Q: What is being designed, and against what?

A: A nanobody, against a bacterial DUF7673 domain-containing protein.

Target sequence: MEQIPLDEYIAGVETLVPLAQGDTGGARVAAQVLLSAYNGEDYQLNIVDLGLLDEKHYQAALAVIRGRTELRAEPHTLIFDGDKIFKTLWQDWKGYHVQRRSQLYE

Starting nanobody: QVQLVESGGGLVQPGGSLRLSCAASGFTVSDADINWYRQVPGQGLEWVTSIFRSGSTDYADSVKGRFTVSRDNPKSTVSLQMNSLKPEDTGVYYCMARLSSSIGDYHWGQGTQVTVSS

Modelled complex:
Amino acid sequence: MEQIPLDEYIAGVETLVPLAQGDTGGARVAAQVLLSAYNGEDYQLNIVDLGLLDEKHYQAALAVIRGRTELRAEPHTLIFDGDKIFKTLWQDWKGYHVQRRSQLYE
Amino acid sequence: QVQLVESGGGLVQPGGSLRLSCAASGFTVSDADINWYRQVPGQGLEWVTSIFRSGSTDYADSVKGRFTVSRDNPKSTVSLQMNSLKPEDTGVYYCMARLSSSIGDYHWGQGTQVTVSS
Repeated sequence: MEQIPLDEYIAGVETLVPLAQGDTGGARVAAQVLLSAYNGEDYQLNIVDLGLLDEKHYQAALAVIRGRTELRAEPHTLIFDGDKIFKTLWQDWKGYHVQRRSQLYE
Repeated sequence: QVQLVESGGGLVQPGGSLRLSCAASGFTVSDADINWYRQVPGQGLEWVTSIFRSGSTDYADSVKGRFTVSRDNPKSTVSLQMNSLKPEDTGVYYCMARLSSSIGDYHWGQGTQVTVSS
């Protein structure tokens, strides 16, 4: 099976990050894709939510999913200042952290 | 004229150590995010470790505790200390620098071969 080109994975991350940093439609889904690729134990997504993305961001999400699994590279390593960017995304979207839902039922 | 040149590869027995260097020219190494990838025979390219311009580091699970990445700003180098080497660490090791948020502003070295075999 041919591995996704690294350039496509990079472009996918670069496309999703601005969406995830905003408050427009699809921002949550973009953030969950990125944060799940970053740390799947702490952030996850419902895959049917990918259908909420427009075509450009849907293709970017697929590239991120493939890149993370096939290249075994976390998405923050692919973009300039990715360590800072992903730490900020983590905090901005903390309401969707998997443990916050668990804490509601303890 | 951005250039990255890897060195330090070689043949080593399992359990041995190697230190790779990535020599950078044409940019200030502390202003870039530097990544190490390896091309593994039969498995393709995989990420190994990164050192960000912030000084933060991150490692693939398969190398955590065995590999250490560091940066020497006066020498314009990033080093990868590889300890407790295993046959599965065999591959061509590349450094890659991401210089800015501009699309396509990343650069690769030519690679250095690491072979771990009895």

Numbering is sequential along each chain. All structures and outcomes here are computed, not measured in an assay.

Q: Where does the nanobody sit?

A: On a target surface that includes helical Leu6, Asp7, Ile10 and Glu14, and the helix-and-loop stretch from Glu70 to Asp83. It mixes acidic and hydrophobic side chains, and meets all three CDRs and part of the framework. The starting nanobody is the first reference.

Q: Does p.Phe52Tyr + p.Ser54Lys make it a weaker binder?

A: Yes, far weaker in the prediction. In CDR2, Phe52 lies against target His76 and Asp83, and Ser54 grazes Asp83. The candidate has no reliable pose. Both side chains grow, so crowding is plausible, but neither can be singled out.

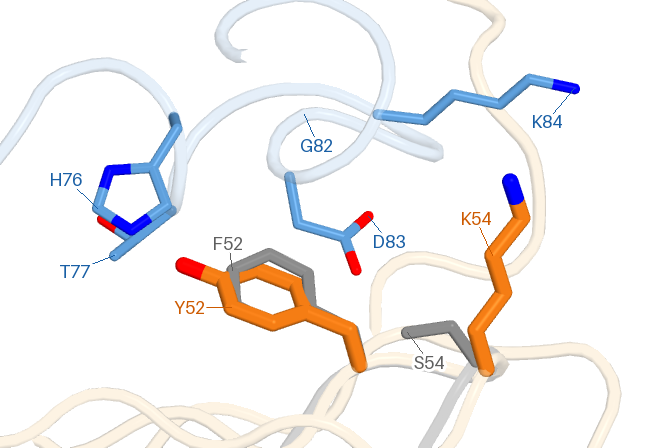
p.Phe52Tyr + p.Ser54Lys overlaid on the reference pose near target His76 and Asp83, with old side chains gray, new ones orange and target residues blue. Each close-up shows one of several predicted models, with close polar atoms joined by dashes; only those that persist from model to model count as bonds in the text.

Q: Does p.Ser56Thr + p.Asp105Ser weaken or strengthen binding?

A: It strengthens predicted binding and becomes the reference. Thr56 in CDR2 keeps serine's hydrogen bond to target Asp83 and adds packing there. Position 105 in CDR3 makes no lasting contact either way, though shedding a negative charge may suit this acidic target. Either edit could be responsible.

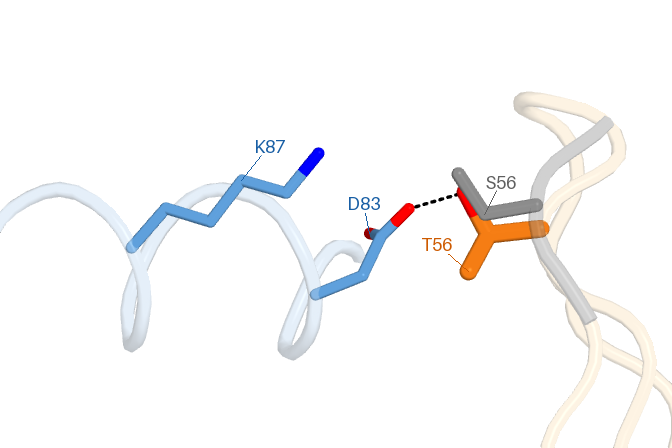
p.Ser56Thr beside target Asp83 and Lys87.

Q: Does p.Thr56Gly + p.Ser100Arg do anything to binding?

A: Yes, predicted binding drops sharply, with no dependable pose. Glycine lacks the side chain that holds target Asp83, while a long arginine replaces a CDR3 serine that only brushes target Phe80. Both are possible causes.

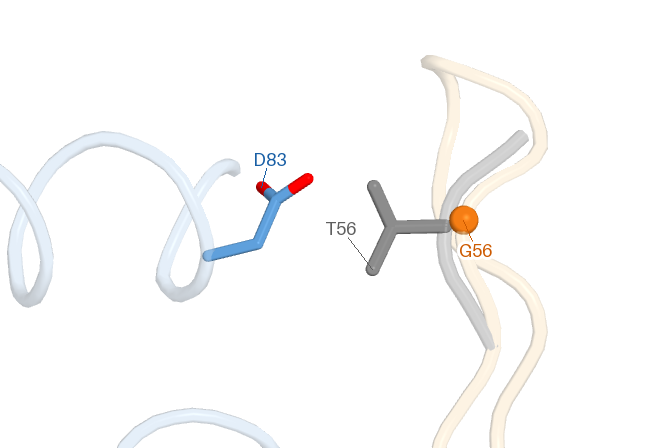
p.Thr56Gly overlaid on the reference pose at target Asp83.

Q: Is the binder weaker with p.Asp33Ser + p.Tyr106His?

A: Much weaker, as modelled, and its placement becomes uncertain. Asp33 in CDR1 touches target Phe80 and hydrogen-bonds to the Asp81 backbone. Tyr106 in CDR3 bonds to target Asp7 and covers Ile10. Smaller replacements may leave either patch underfilled.

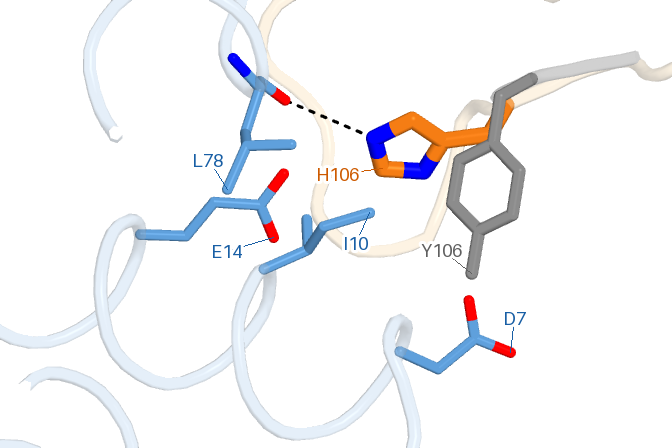
p.Tyr106His among target Asp7, Ile10, Glu14 and Leu78.

Q: Which way does p.Asp33Asn + p.Ser100Glu move binding?

A: Neither way; the prediction is about level, and the reference stays. Asn33 removes a negative charge near target Asp81 and bonds to the Ile79 backbone instead. Glu100 rests on target Phe80 but brings a negative charge back, so the effects might cancel.

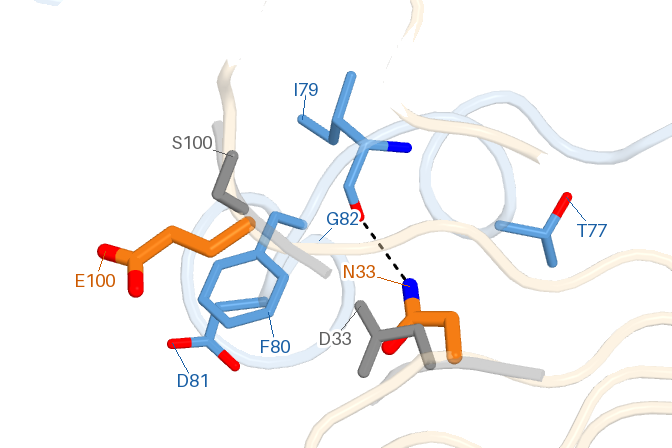
p.Asp33Asn + p.Ser100Glu along target Ile79, Phe80 and Asp81.

Q: Does p.Thr28Ala + p.Asp33Asn have any effect?

A: Yes, computed binding strengthens, making this the reference. Position 28 in CDR1 has no stable target contact before or after. Asn33 again trades the Phe80 and Asp81 contacts for a bond to target Ile79's backbone. Relief of charge repulsion is a likely explanation, though this pair does not isolate it.

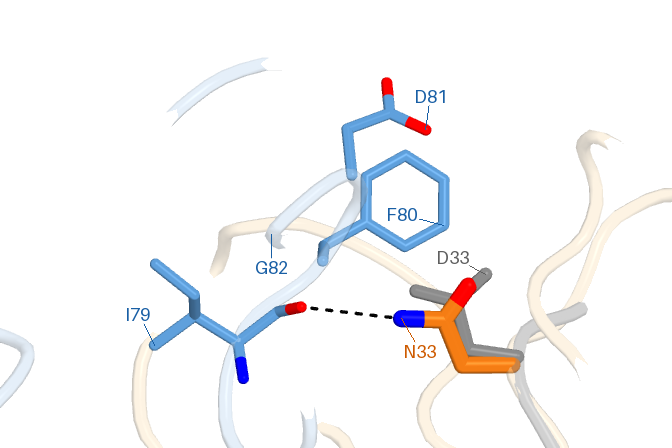
p.Asp33Asn beside target Ile79, Phe80 and Asp81.

Q: Would p.Ser54Met make a weaker binder?

A: Yes, the predicted loss is large. In this reference, Ser54 hydrogen-bonds to target Asp83. Methionine loses that bond and merely skims target Lys84, while binder Arg53 ends up near that lysine's like charge. A long, nonpolar side chain seems ill suited to this charged edge.

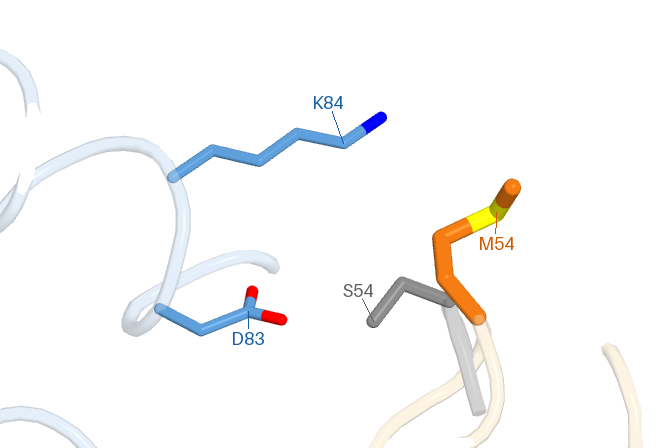
p.Ser54Met near target Asp83 and Lys84.

Q: Does p.Phe52Val weaken or strengthen binding?

A: It greatly weakens modelled binding. Phe52 here spreads across target His76, Thr77, Gly82 and Asp83, whereas valine hardly reaches Thr77 and Asp83. Framework Trp47 also loses target Thr77. Hydrophobicity without the ring's breadth appears insufficient.

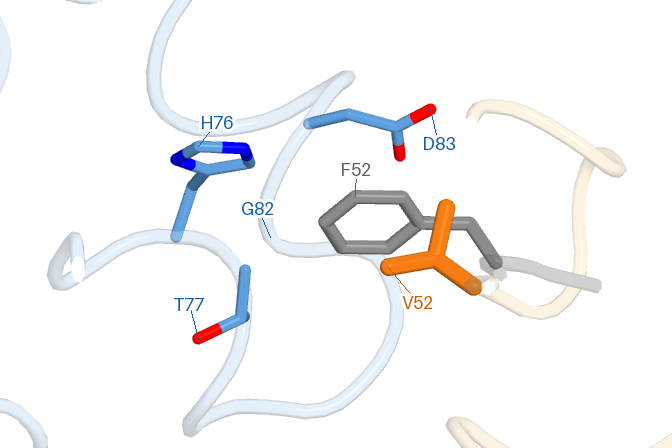
p.Phe52Val facing target His76, Thr77, Gly82 and Asp83.

Q: Does p.Ser101Tyr + p.Tyr106Trp change binding at all?

A: Yes, it is predicted to weaken it. In CDR3, Tyr101 turns a glancing touch on target Phe80 into packing and a backbone hydrogen bond. Trp106 keeps target Ile10 but loses tyrosine's bond and packing with Asp7. That loss may outweigh the gain, though the edits are not separated.

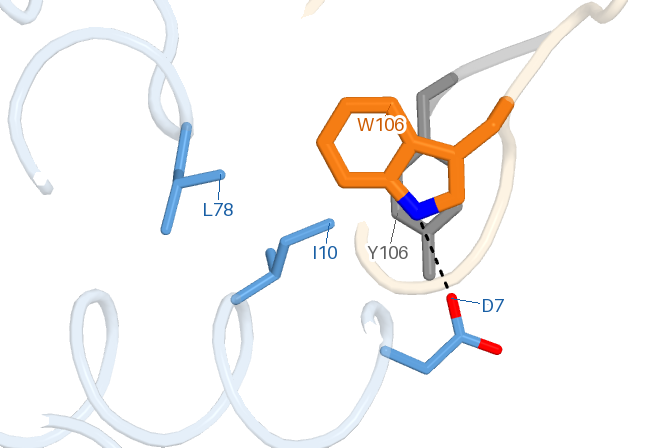
p.Tyr106Trp near target Asp7, Ile10 and Leu78.

Q: Does p.Asp58Tyr leave the binder weaker?

A: Stronger, in fact, by prediction, and it becomes the reference. Asp58 in CDR2 hydrogen-bonds to target His76 but sits near negatively charged Glu74. Tyrosine lays a neutral ring against target His76 and Thr77, probably gaining from both packing and reduced repulsion. Binder Asn33 switches to the target Phe80 backbone, and Ser54 lets go of Asp83, so that bond looks dispensable.

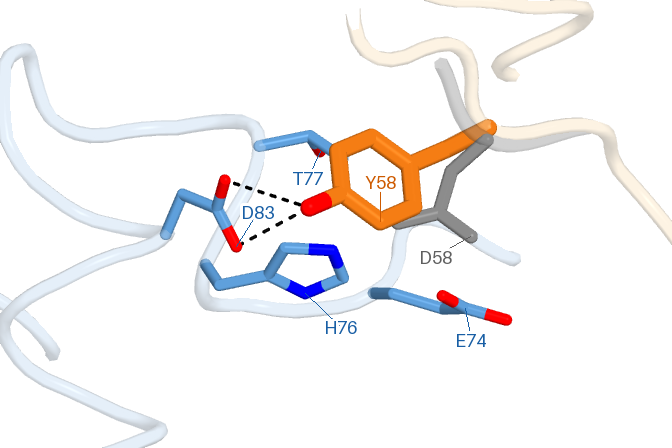
p.Asp58Tyr beside target Glu74, His76 and Thr77.

Q: Is binding weaker or stronger with p.Tyr106Glu?

A: Far weaker in the computation, with no trustworthy pose. Tyr106 now contributes by covering target Ile10. Glutamate removes the ring and would put a negative charge near target Asp7, both plausible penalties.

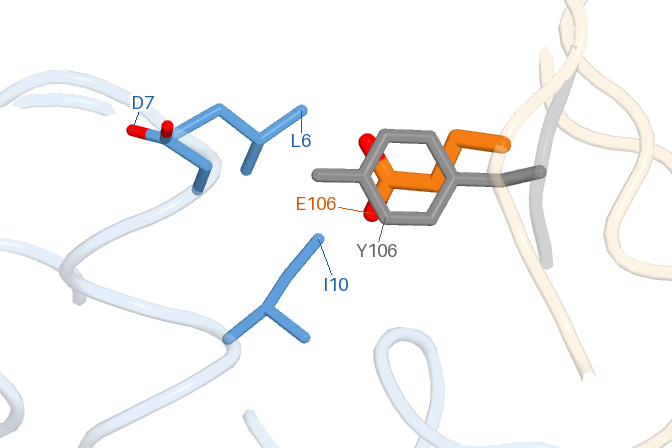
p.Tyr106Glu overlaid on the reference pose near target Leu6, Asp7 and Ile10.

Q: Does p.Phe52Gln + p.Ser100Gly make any difference?

A: Yes, predicted binding falls. Gln52 keeps phenylalanine's contact with target Asp83 but loses Thr77, while position 100 still only brushes target Phe80. The missing ring is the likelier cause, given the valine result, although glycine could also loosen CDR3.

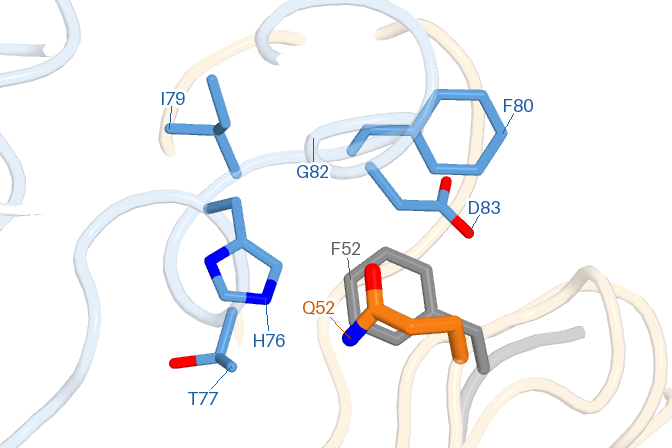
p.Phe52Gln near target His76, Thr77 and Asp83.

Q: Does p.Asn33Asp make a weaker binder?

A: Yes, weaker as modelled. Asparagine's bond to the target Phe80 backbone gives way to packing on Phe80 and a bond to the Asp81 backbone, with the two acids close again. Binder Tyr58 also loses target Thr77. This lone reversal supports the neutral amide's part in the earlier gain.

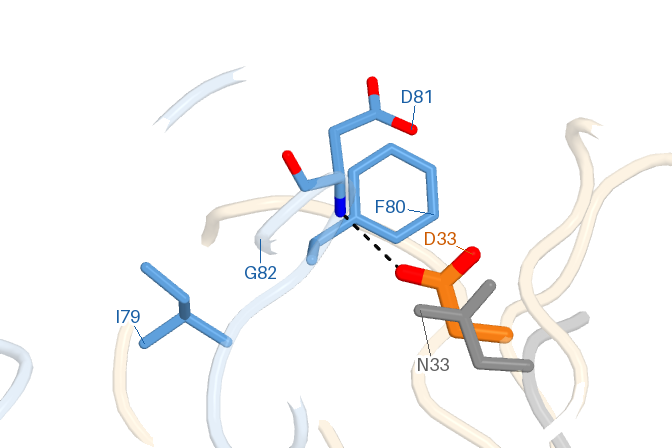
p.Asn33Asp beside target Phe80 and Asp81.

Q: Does p.Asn33Asp + p.Arg98Leu weaken or strengthen binding?

A: It weakens computed binding. Asp33 again neighbours target Asp81. In CDR3, Arg98 forms a salt bridge with target Glu14, bonds to the Leu78 backbone and touches Phe80; leucine instead nestles against Leu78 and Ile79. Since Asp33 alone also sets the design back, leucine's own effect is unclear.

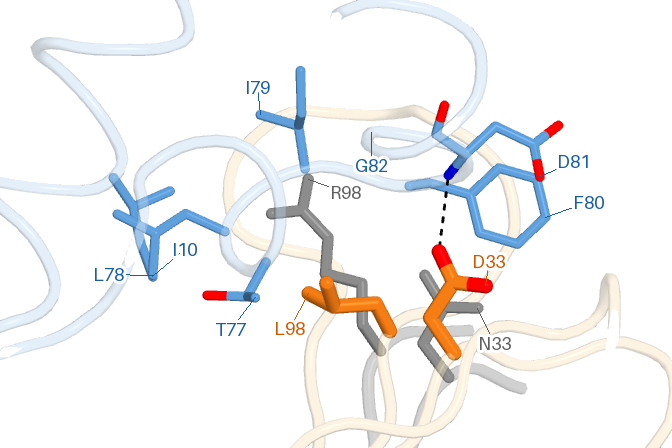
p.Asn33Asp + p.Arg98Leu around target Leu78, Ile79, Phe80 and Asp81.

Q: Does p.Asn35Tyr + p.Tyr59Leu affect binding?

A: Yes, the prediction is much weaker, without a convincing pose. Asn35 in CDR1 only grazes target Thr77, as Tyr59 in CDR2 does target Glu74. Such faint contacts do not explain the result; crowding at 35 or a disturbed fold is conceivable.

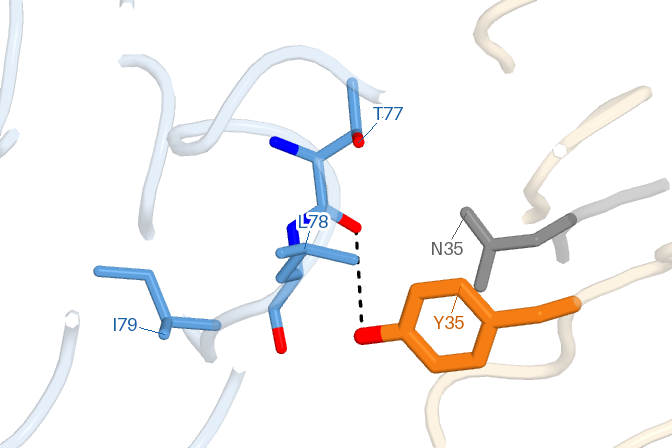
p.Asn35Tyr near target Thr77, Leu78 and Ile79.

Q: Is p.Asn33Trp + p.Ser101Asn a weaker binder?

A: Yes, far weaker by prediction. Trp33 swaps the target Phe80 backbone bond for one to Thr77, and presses on Ile79 and Phe80. Asn101 keeps serine's Phe80 contact, adding Ile79 and a backbone bond. Binder Tyr58 loses target Thr77, but otherwise the contacts offer little explanation. The bulky tryptophan may strain the fit.

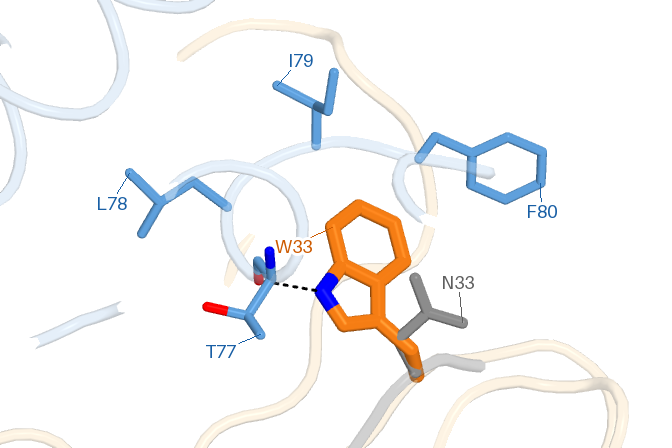
p.Asn33Trp against target Thr77, Ile79 and Phe80.

Q: Which design comes out best?

A: The one carrying p.Thr28Ala + p.Asp33Asn + p.Ser56Thr + p.Asp58Tyr + p.Asp105Ser. It is predicted to bind far better than the start, with a confidently modelled interface.

Final nanobody: QVQLVESGGGLVQPGGSLRLSCAASGFAVSDANINWYRQVPGQGLEWVTSIFRSGTTYYADSVKGRFTVSRDNPKSTVSLQMNSLKPEDTGVYYCMARLSSSIGSYHWGQGTQVTVSS

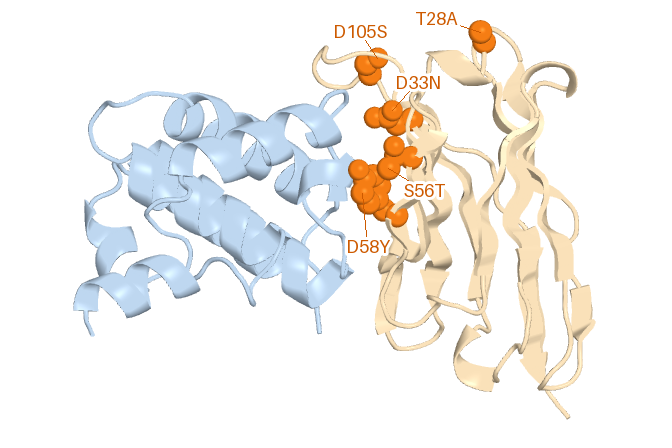
The final complex, with target pale blue, binder pale orange and side chains that differ from the start as orange spheres.

Q: What does this target want from a binder?

A: The predictions favor aromatic rings on its exposed patches: binder Phe52 over target Thr77 and Asp83, Tyr58 over His76 and Thr77, and Tyr106 over Ile10. Near the target's Phe80 to Asp83 stretch they favor compact, neutral, polar residues: Asn33, Ser54 and, less certainly, Thr56.

Binder Arg53 and Arg98 pair with target Asp81 and Glu14. Framework Tyr37, Leu45 and Trp108 cover target Leu6, and Trp47 lies along Arg72 to Glu74 and Thr77. These contacts help carry the modelled interface, though none is tested alone.

The predictions argue against acids at binder positions 33, 58 and 106, a long side chain at 54, and losing the ring at 52. Extra contacts alone do not assure a gain; shape and charge appear to matter more.